# Nanobody designs against a putative Burkholderiales nitroreductase

The starting design was a 124-residue nanobody modelled against helices and adjoining loops of a putative NAD(P)H nitroreductase from Burkholderiales. All structures and binding effects here were predictions, and experiments might show otherwise.

Target sequence: MSALSILDTPVPGTVGRTAYADLTATLIQTRQQLAPKRLFAPGPDARQIHAYFQAAAAAPDHGQILPWRFVVVPAASRAALGEVFAQALRERDASASDKELAEARDKAHRGPFVALAIVRDATDDHPEIPLQERLISLGCAIQNLLLSAHADGFGSGLVSGQAMQTARLRRLFAMAHNEQAVCFVAIGTADRRKPIRPRPDPALFVSELNCEADHV

Starting nanobody: QVQLVESGGGLVQAGGSLRLSCAASRRTFFILTMAWFRQAPGKEREFVAKISWMSGSTTYGDSVKGRFTISRDKGKNTVYLQMDSLKPEDTAVYYCAADVVIKEGGQYGLELYWGQGTQVTVSS

Predicted starting complex, target first:
């Protein structure tokens, strides 16, 4: 049997170290953030995109309220997005040059697949389920999407910026009063392999509650 | 220490067909994806096709869609490129590539491996 047959021949008593565990660790540990400027054609096709959003749909969602949505920005709409970026720059820096405005517009054309992630907060909507739970749910949806694209050999990345909170962006994406833009998701073919970035040791962010009897 | 061995290149008339193969040697874990690229003289290396090892999901370059088919045989660690309706502009050296999962010192990594290439020549 080949080395790949480990997936076909489970070892008794190794439930947590099965082929599924190894594959899961592989996808999670080898996925890396790539900026849209490093993502090129080909992007995912319609079947692949559908599968990635099916993965997003598996995210935990308290109350099953679907408190987020994604808006794909097709090639035909990238110029309109570019104007939003340029005008957002002009509003925060009245002295921005024509070159800087052109560079801001150019950012909207990067990446063969781009979508905006939008969250719905609790205003007039399921007031018992707060924004932080909704953002956790969206984060899980986004990560599922990114892992699925990575398994197909695509690069991906999240980007945001000061345009996220602008009235122009809200109008372009037809956002309701209780919606907030969170980030863009970009997927494409990576032009270069990025070195594996070291991950923090769990000891840096995991601890144990210490509750001794003399605290009563 | 993954080796990719390509075969199946050669000379063919326009409109003809060829089937390329690329076998991967031993590795310490899994293939994530395998792909074909090509490079004609004086041109940059061009993406041709890739296949996800687990799902079998395929992606094609625009210039070969509908004419080329990528497939794999997981039991043989082999990827194939069926090239139909060949044109003189398909003339190039074809390279097999693989993203291979490597596990070293308890850390998972992804290494990109390339074959040495196989010549495909399509005469008019």
């Amino acid at each position: 049997m080949s080395a790949l047959s480990i997936l076909d021949t489970p070892v008794p008593g190794t439930v947590g170290r099965t082929a599924y565990a190894d594959l899961t660790a592989t996808l999670i540990q080898t996925r890396q953030q790539l900026a849209p400027k490093r993502l090129f054609a080909p992007g995912p096709d319609a079947r692949q995109i559908h599968a990635y959003f099916q993965a997003a749909a598996a995210a935990p969602d308290h109350g099953q309220i679907l408190p987020w949505r994604f808006v794909v920005v097709p090639a035909a709409s990238r110029a309109a997005l570019g104007e939003v970026f340029a005008q957002a720059l002009r509003e925060r820096d009245a002295s921005a040059s024509d070159k800087e405005l052109a560079e801001a517009r150019d950012k909207a054309h990067r990446g063969p697949f781009v979508a905006l992630a939008i969250v719905r907060d609790a205003t007039d909507d399921h007031p018992e389920i707060p924004l932080q739970e909704r953002l956790i749910s969206l984060g899980c949806a986004i990560q599922n999407l990114l892992l699925s694209a990575h398994a197909d050999g695509f690069g991906s990345g999240l980007v945001s910026g000061q345009a996220m909170q602008t009235a122009r962006l809200r109008r372009l994406f037809a956002m309701a009063h209780n919606e907030q833009a969170v980030c863009f998701v970009a997927i494409g073919t990576a032009d270069r392999r990025k070195p594996i970035r070291p991950r923090p040791d769990p000891a840096l962010f995991v601890s144990e509650l210490n509750c001794e009897a003399d605290h009563v | 220490q993954v080796q990719l061995v390509e075969s199946g290149g050669g000379l063919v008339q326009a409109g003809g067909s060829l089937r390329l193969s690329c076998a991967a040697s031993r590795r310490t874990f899994f293939i994530l994806t395998m792909a074909w690229f090509r490079q004609a003289p004086g041109k940059e290396r061009e993406f041709v096709a890739k296949i996800s090892w687990m799902s079998g999901s395929t992606t094609y370059g625009d210039s070969v869609k509908g004419r080329f088919t990528i497939s794999r045989d997981k039991g043989k660690n082999t990827v194939y490129l069926q090239m139909d309706s060949l044109k003189p502009e398909d003339t190039a050296v074809y390279y097999c590539a693989a993203d291979v999962v490597i596990k070293e010192g308890g850390q998972y990594g992804l290494e990109l491996y390339w074959g040495q290439g196989t010549q495909v020549t399509v005469s008019s």

Numbering runs sequentially along each chain, without an antibody scheme. In CDR2, Lys50 and Ser52 hydrogen bonded to the target's Ala151–Gly153 stretch, Ser57 and Thr59 bonded to target Gln48, and Met54 lay against target Leu23. In CDR3, Val101, Tyr108 and Leu110 lined the target helix spanning Asp22 to Thr30, while Asp99 formed a salt bridge with target Arg193. CDR1's Leu32 met target Ala151, and framework Phe47 met target Pro42.

## 1. Leu110 to Asp

This variant's predicted grip on the target was far looser than before. Leucine had rested against target Thr30, but with aspartate no reliable binding arrangement emerged. A short, charged side chain probably suited this spot poorly. The starting design remained the running best.

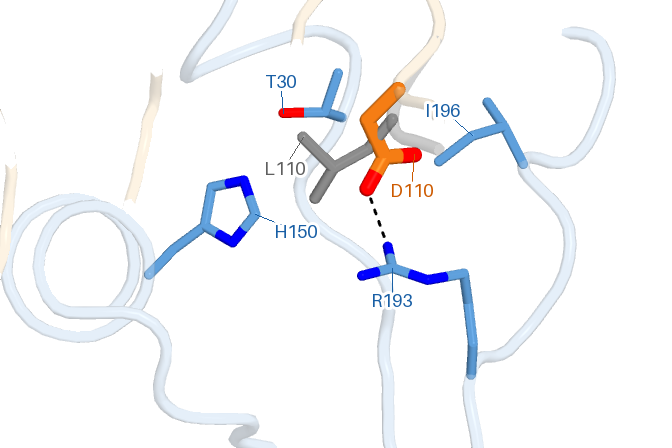
Leu110 to Asp, with the old side chain gray, the new one orange, and target Thr30, His150, Arg193 and Ile196 blue. Dashes in these pictures mark polar contacts in a single prediction; the description keeps to bonds found in a majority of the models.

## 2. Lys50 to Phe and Ser55 to Asp

With these replacements, predicted binding got much worse, and the nanobody's placement became uncertain. Lys50 had bonded to the backbone of target Asp152 and Gly153, which a phenyl ring cannot do. Ser55 had grazed target Asp152, so aspartate there may have been repelled. Either replacement could have been responsible.

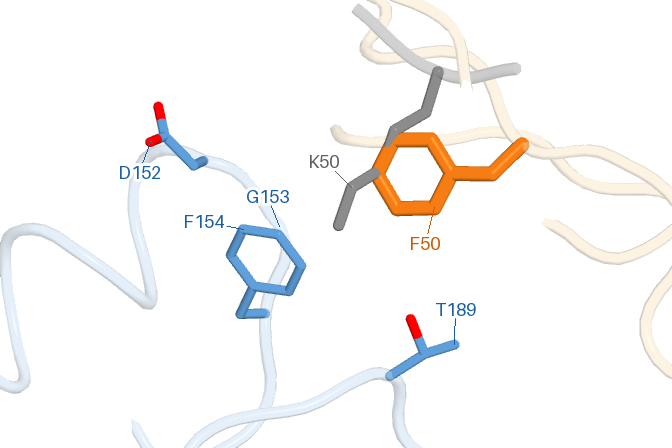
Lys50 to Phe beside target Asp152, Gly153 and Phe154.

## 3. Leu110 to Ser

There was reason to expect that this replacement made binding far weaker. Leucine's packing on target Thr30 again gave way to an uncertain complex. Since serine is uncharged, the loss of nonpolar bulk looked like a cause shared with aspartate.

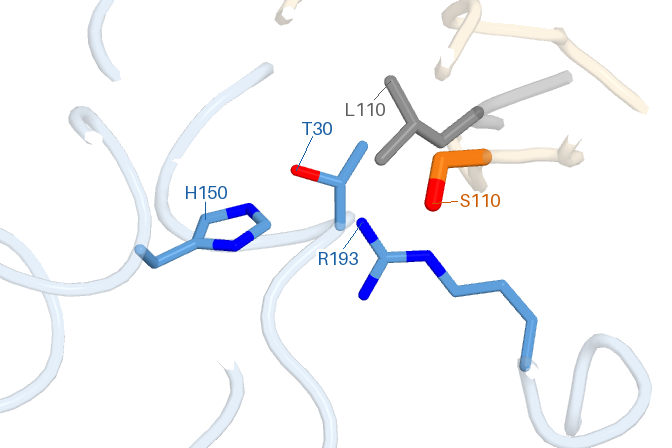
Leu110 to Ser near target Thr30, His150 and Arg193.

## 4. Ser52 to Gly and Gly109 to Ala

Computed binding for this design came out about level with the running best. Gly52 gave up serine's hydrogen bonds to target Ala151 and Asp152, and Ala109, like glycine, only brushed the target. The nanobody shifted so that its Thr33 and Ser57 engaged target Asp152, perhaps compensating. Neither replacement was kept.

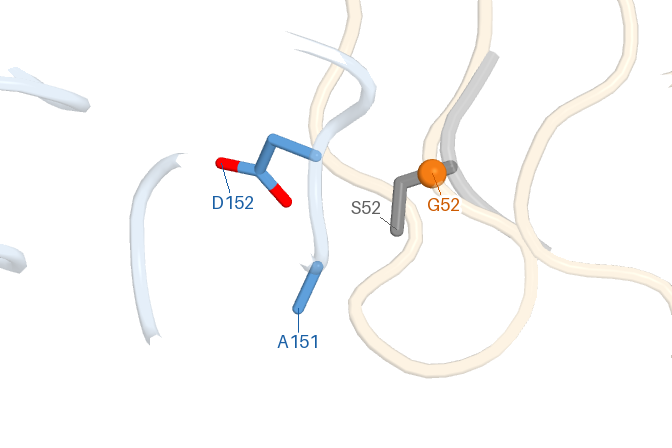
Ser52 to Gly beside target Ala151 and Asp152.

## 5. Leu110 to Glu

This replacement rendered the nanobody a much less potent binder in the prediction. Where leucine had sat on target Thr30, glutamate gave no dependable pose. Its extra length over aspartate apparently could not substitute for a nonpolar tip.

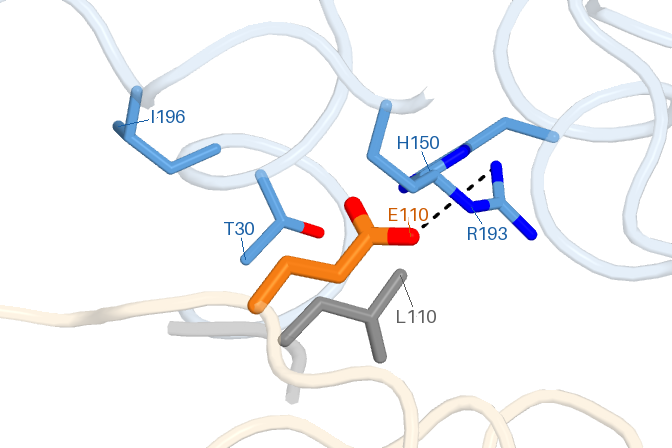
Leu110 to Glu among target Thr30, His150, Arg193 and Ile196.

## 6. Met54 to Ile and Ser55 to Thr

This variant's modelled grip was far tighter than before. Ile54 retained target Leu23 and added Leu27. Thr55 packed against target Ala151 and hydrogen bonded to Asp152, which serine had only skimmed. Branched side chains plausibly fitted this largely nonpolar patch better, though neither was tested alone.

The nanobody also moved, bringing its Phe30 onto target Thr26 and its Ile102 onto target Ile196, while losing contacts including Leu32's with target Ala151. This design became the running best.

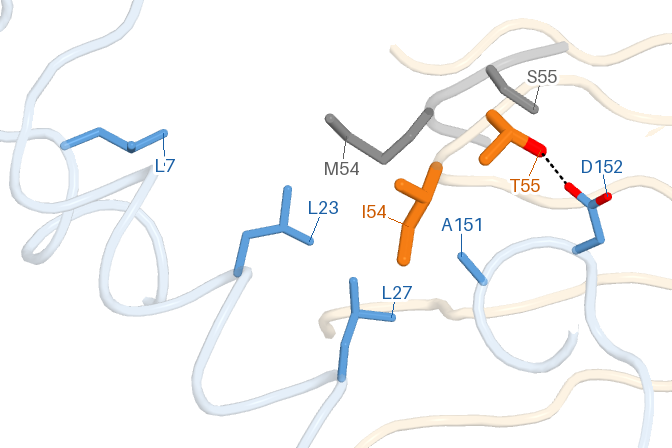
Met54 to Ile and Ser55 to Thr with target Leu23, Leu27, Ala151 and Asp152.

## 7. Ser57 to Leu

When it came to this replacement, predicted binding got far worse. Serine had hydrogen bonded to target Gln48 and nestled against target Asp152, whereas leucine left the complex poorly defined. The site probably needed something small and polar.

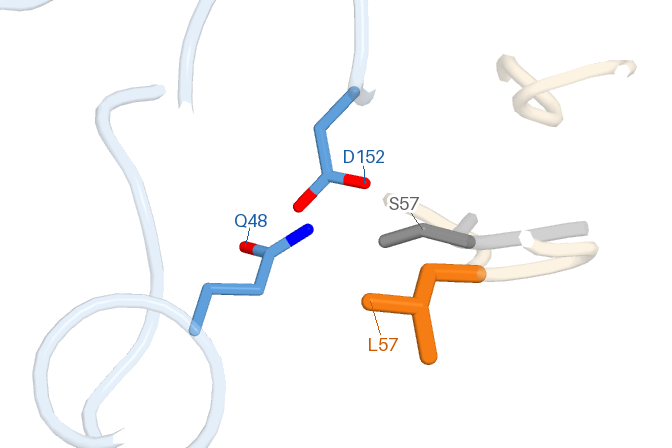
Ser57 to Leu beside target Gln48 and Asp152.

## 8. Ile54 to Tyr and Glu104 to Tyr

These replacements were expected to make binding much weaker. Tyr54 held target Leu23 but lost Leu27, and Tyr104 lost glutamate's faint contact with target Ile196. The pose shifted, giving nanobody Tyr108 new hydrogen bonds but costing its Phe30, Thr55 and Ser57 their packing. A ring at 54 may have been too bulky, though its effect was not isolated.

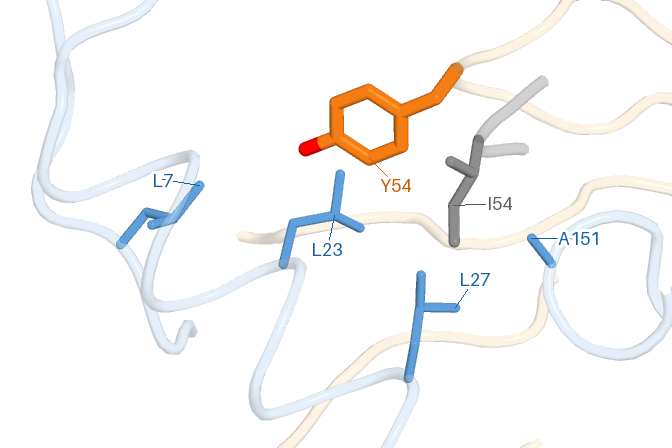
Ile54 to Tyr among target Leu7, Leu23, Leu27 and Ala151.

## 9. Phe30 to Arg

For this design, the computed result was a gain in binding over the running best. Phenylalanine had leaned on target Thr26; arginine hydrogen bonded to it and formed a salt bridge with target Asp22. A long, positive side chain seemed better matched to this polar helix face. Arg30 was carried forward.

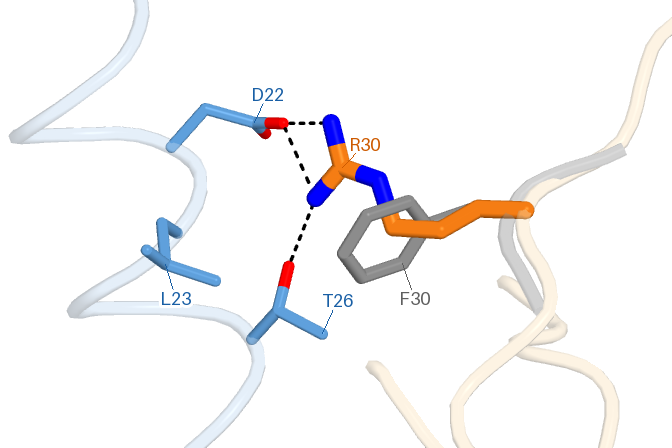
Phe30 to Arg beside target Asp22, Leu23 and Thr26.

## 10. Arg30 to Thr and Ser52 to Val

This pair rendered the nanobody less potent in modelled binding. Thr30 lost arginine's links to target Asp22 and Thr26, probably for lack of reach and charge. Val52 still lay against target Asp152 but had no hydroxyl to bond with the Ala151 backbone. Either loss could have mattered.

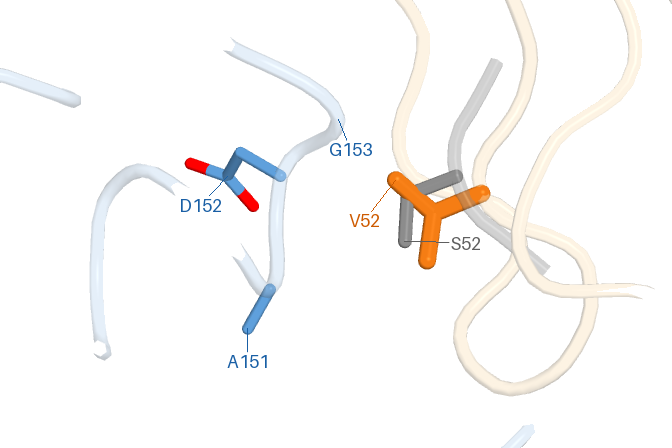
Ser52 to Val near target Ala151, Asp152 and Gly153.

## 11. Thr55 to Val and Thr58 to Arg

This variant's predicted grip was far looser than that of the running best. Valine resembles threonine without the hydroxyl, and it lost the hydrogen bond to target Asp152 and most contact with Ala151. Nanobody Ser52 and Ser57 lost contacts too. Position 58 only grazed target Gln48 before and after, making Val55 the likelier, though unproven, cause.

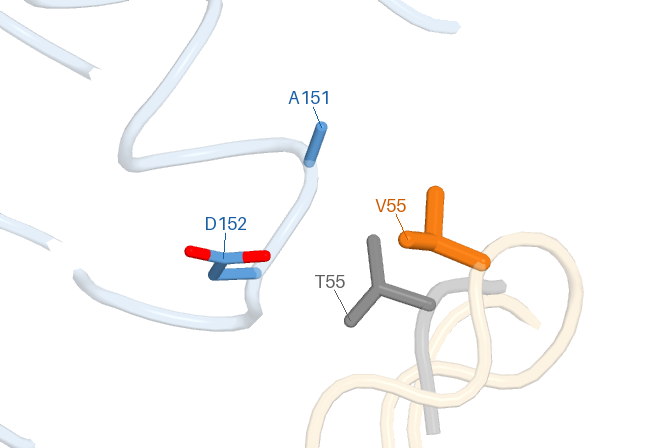
Thr55 to Val beside target Ala151 and Asp152.

## 12. Asp99 to Leu

With this replacement, computed binding got worse. Leucine still lay against target Arg193 but could not reproduce aspartate's salt bridge, suggesting that the opposite charge was worth more here than packing alone.

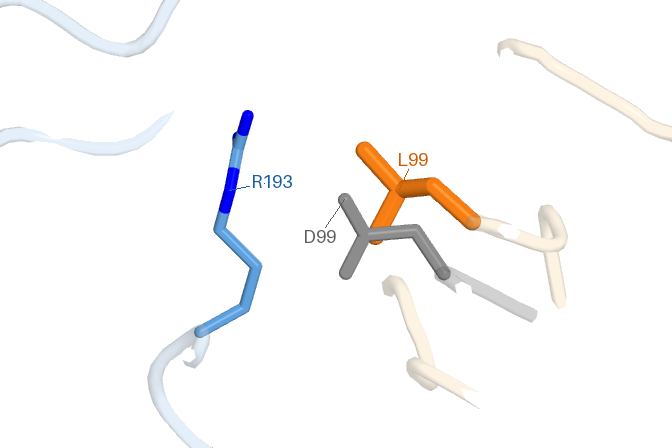
Asp99 to Leu next to target Arg193.

## 13. Ile102 to Thr and Leu110 to Lys

There was reason to expect weaker binding from this pair. Thr102 let go of target Ile196, and Lys110 traded leucine's packing on target Thr30 and Arg193 for glancing contacts. Nanobody Asp99 also lost its salt bridge. Both replacements made nonpolar positions polar, and both may have contributed.

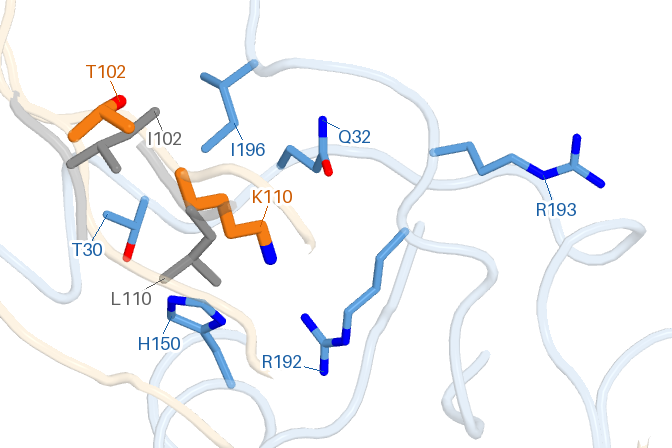
Ile102 to Thr and Leu110 to Lys among target Thr30, His150, Arg193 and Ile196.

## 14. Thr33 to Asn

Predicted binding for this design showed rough parity with the running best. Asparagine barely reached target Gly153, where threonine had packed, and nanobody Lys50 came away from target Phe154. Those contacts apparently mattered little. Thr33 stayed.

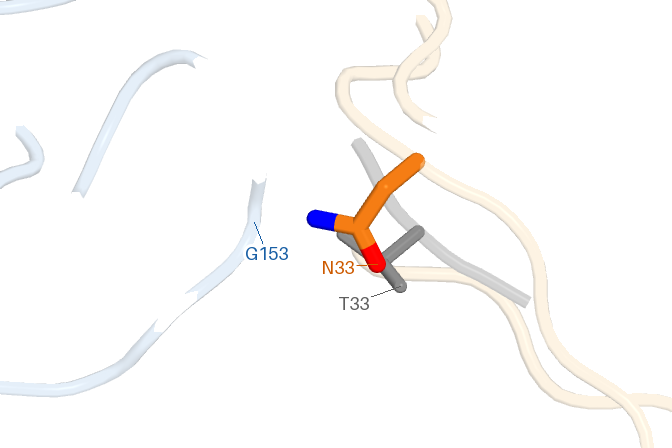
Thr33 to Asn next to target Gly153.

## 15. Leu32 to Phe and Glu104 to Val

These replacements rendered the nanobody more potent in predicted binding. Leu32 had made only light contacts, whereas Phe32 packed against target Thr26, Leu27 and His150. Val104 touched target Ile196 less than glutamate had. In the framework, Phe37 met target Asp191 and Arg45 formed a salt bridge with it. The larger ring may have filled a gap, but the replacements were not tested separately. Both were kept.

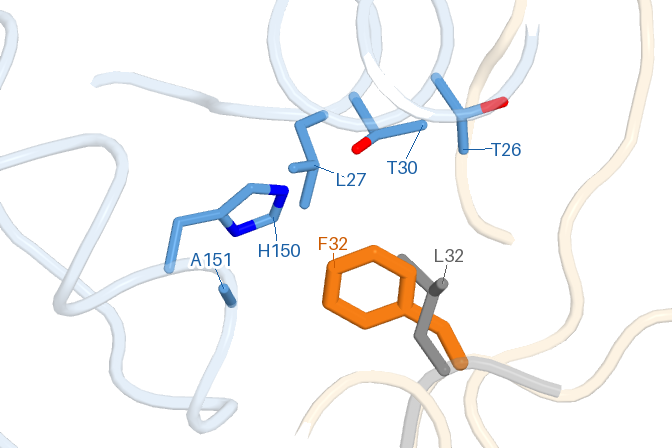
Leu32 to Phe among target Thr26, Leu27 and His150.

## The best design and what the target favored

Design 15 was the best overall, with far better predicted binding than the start. It carried Arg30, Phe32, Ile54, Thr55 and Val104.

Final nanobody: QVQLVESGGGLVQAGGSLRLSCAASRRTFRIFTMAWFRQAPGKEREFVAKISWITGSTTYGDSVKGRFTISRDKGKNTVYLQMDSLKPEDTAVYYCAADVVIKVGGQYGLELYWGQGTQVTVSS

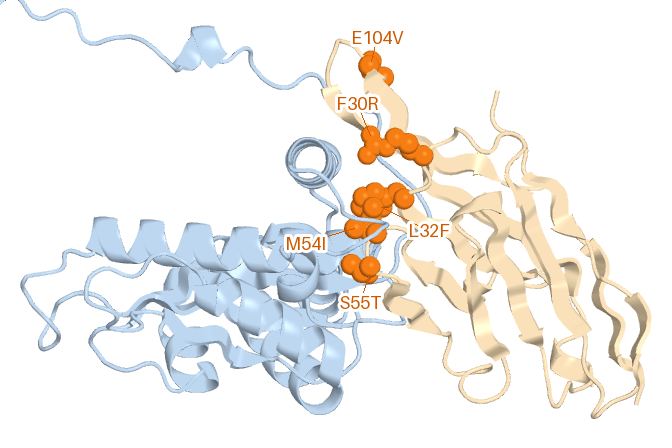
The final complex, with the target pale blue, the nanobody pale orange and the changed side chains as orange spheres.

The predictions favored nonpolar side chains along the target helix from Leu23 to Thr30. The evidence was clearest for nanobody Leu110, while Phe32 and Ile54 each arrived with another replacement. Around target Gln48, Ala151 and Asp152, they favored small hydroxyl-bearing residues, especially nanobody Thr55 and Ser57, with Lys50 bonding to the nearby target backbone. They also favored complementary charges: nanobody Arg30 opposite target Asp22, and nanobody Asp99 opposite target Arg193.

The changes to avoid, on these predictions, were polar or charged residues at nanobody position 110 and leucine at 57 or 99. Aromatic rings at 50 or 54 and loss of the hydroxyl at 55 were also suspect, though seen only in paired replacements.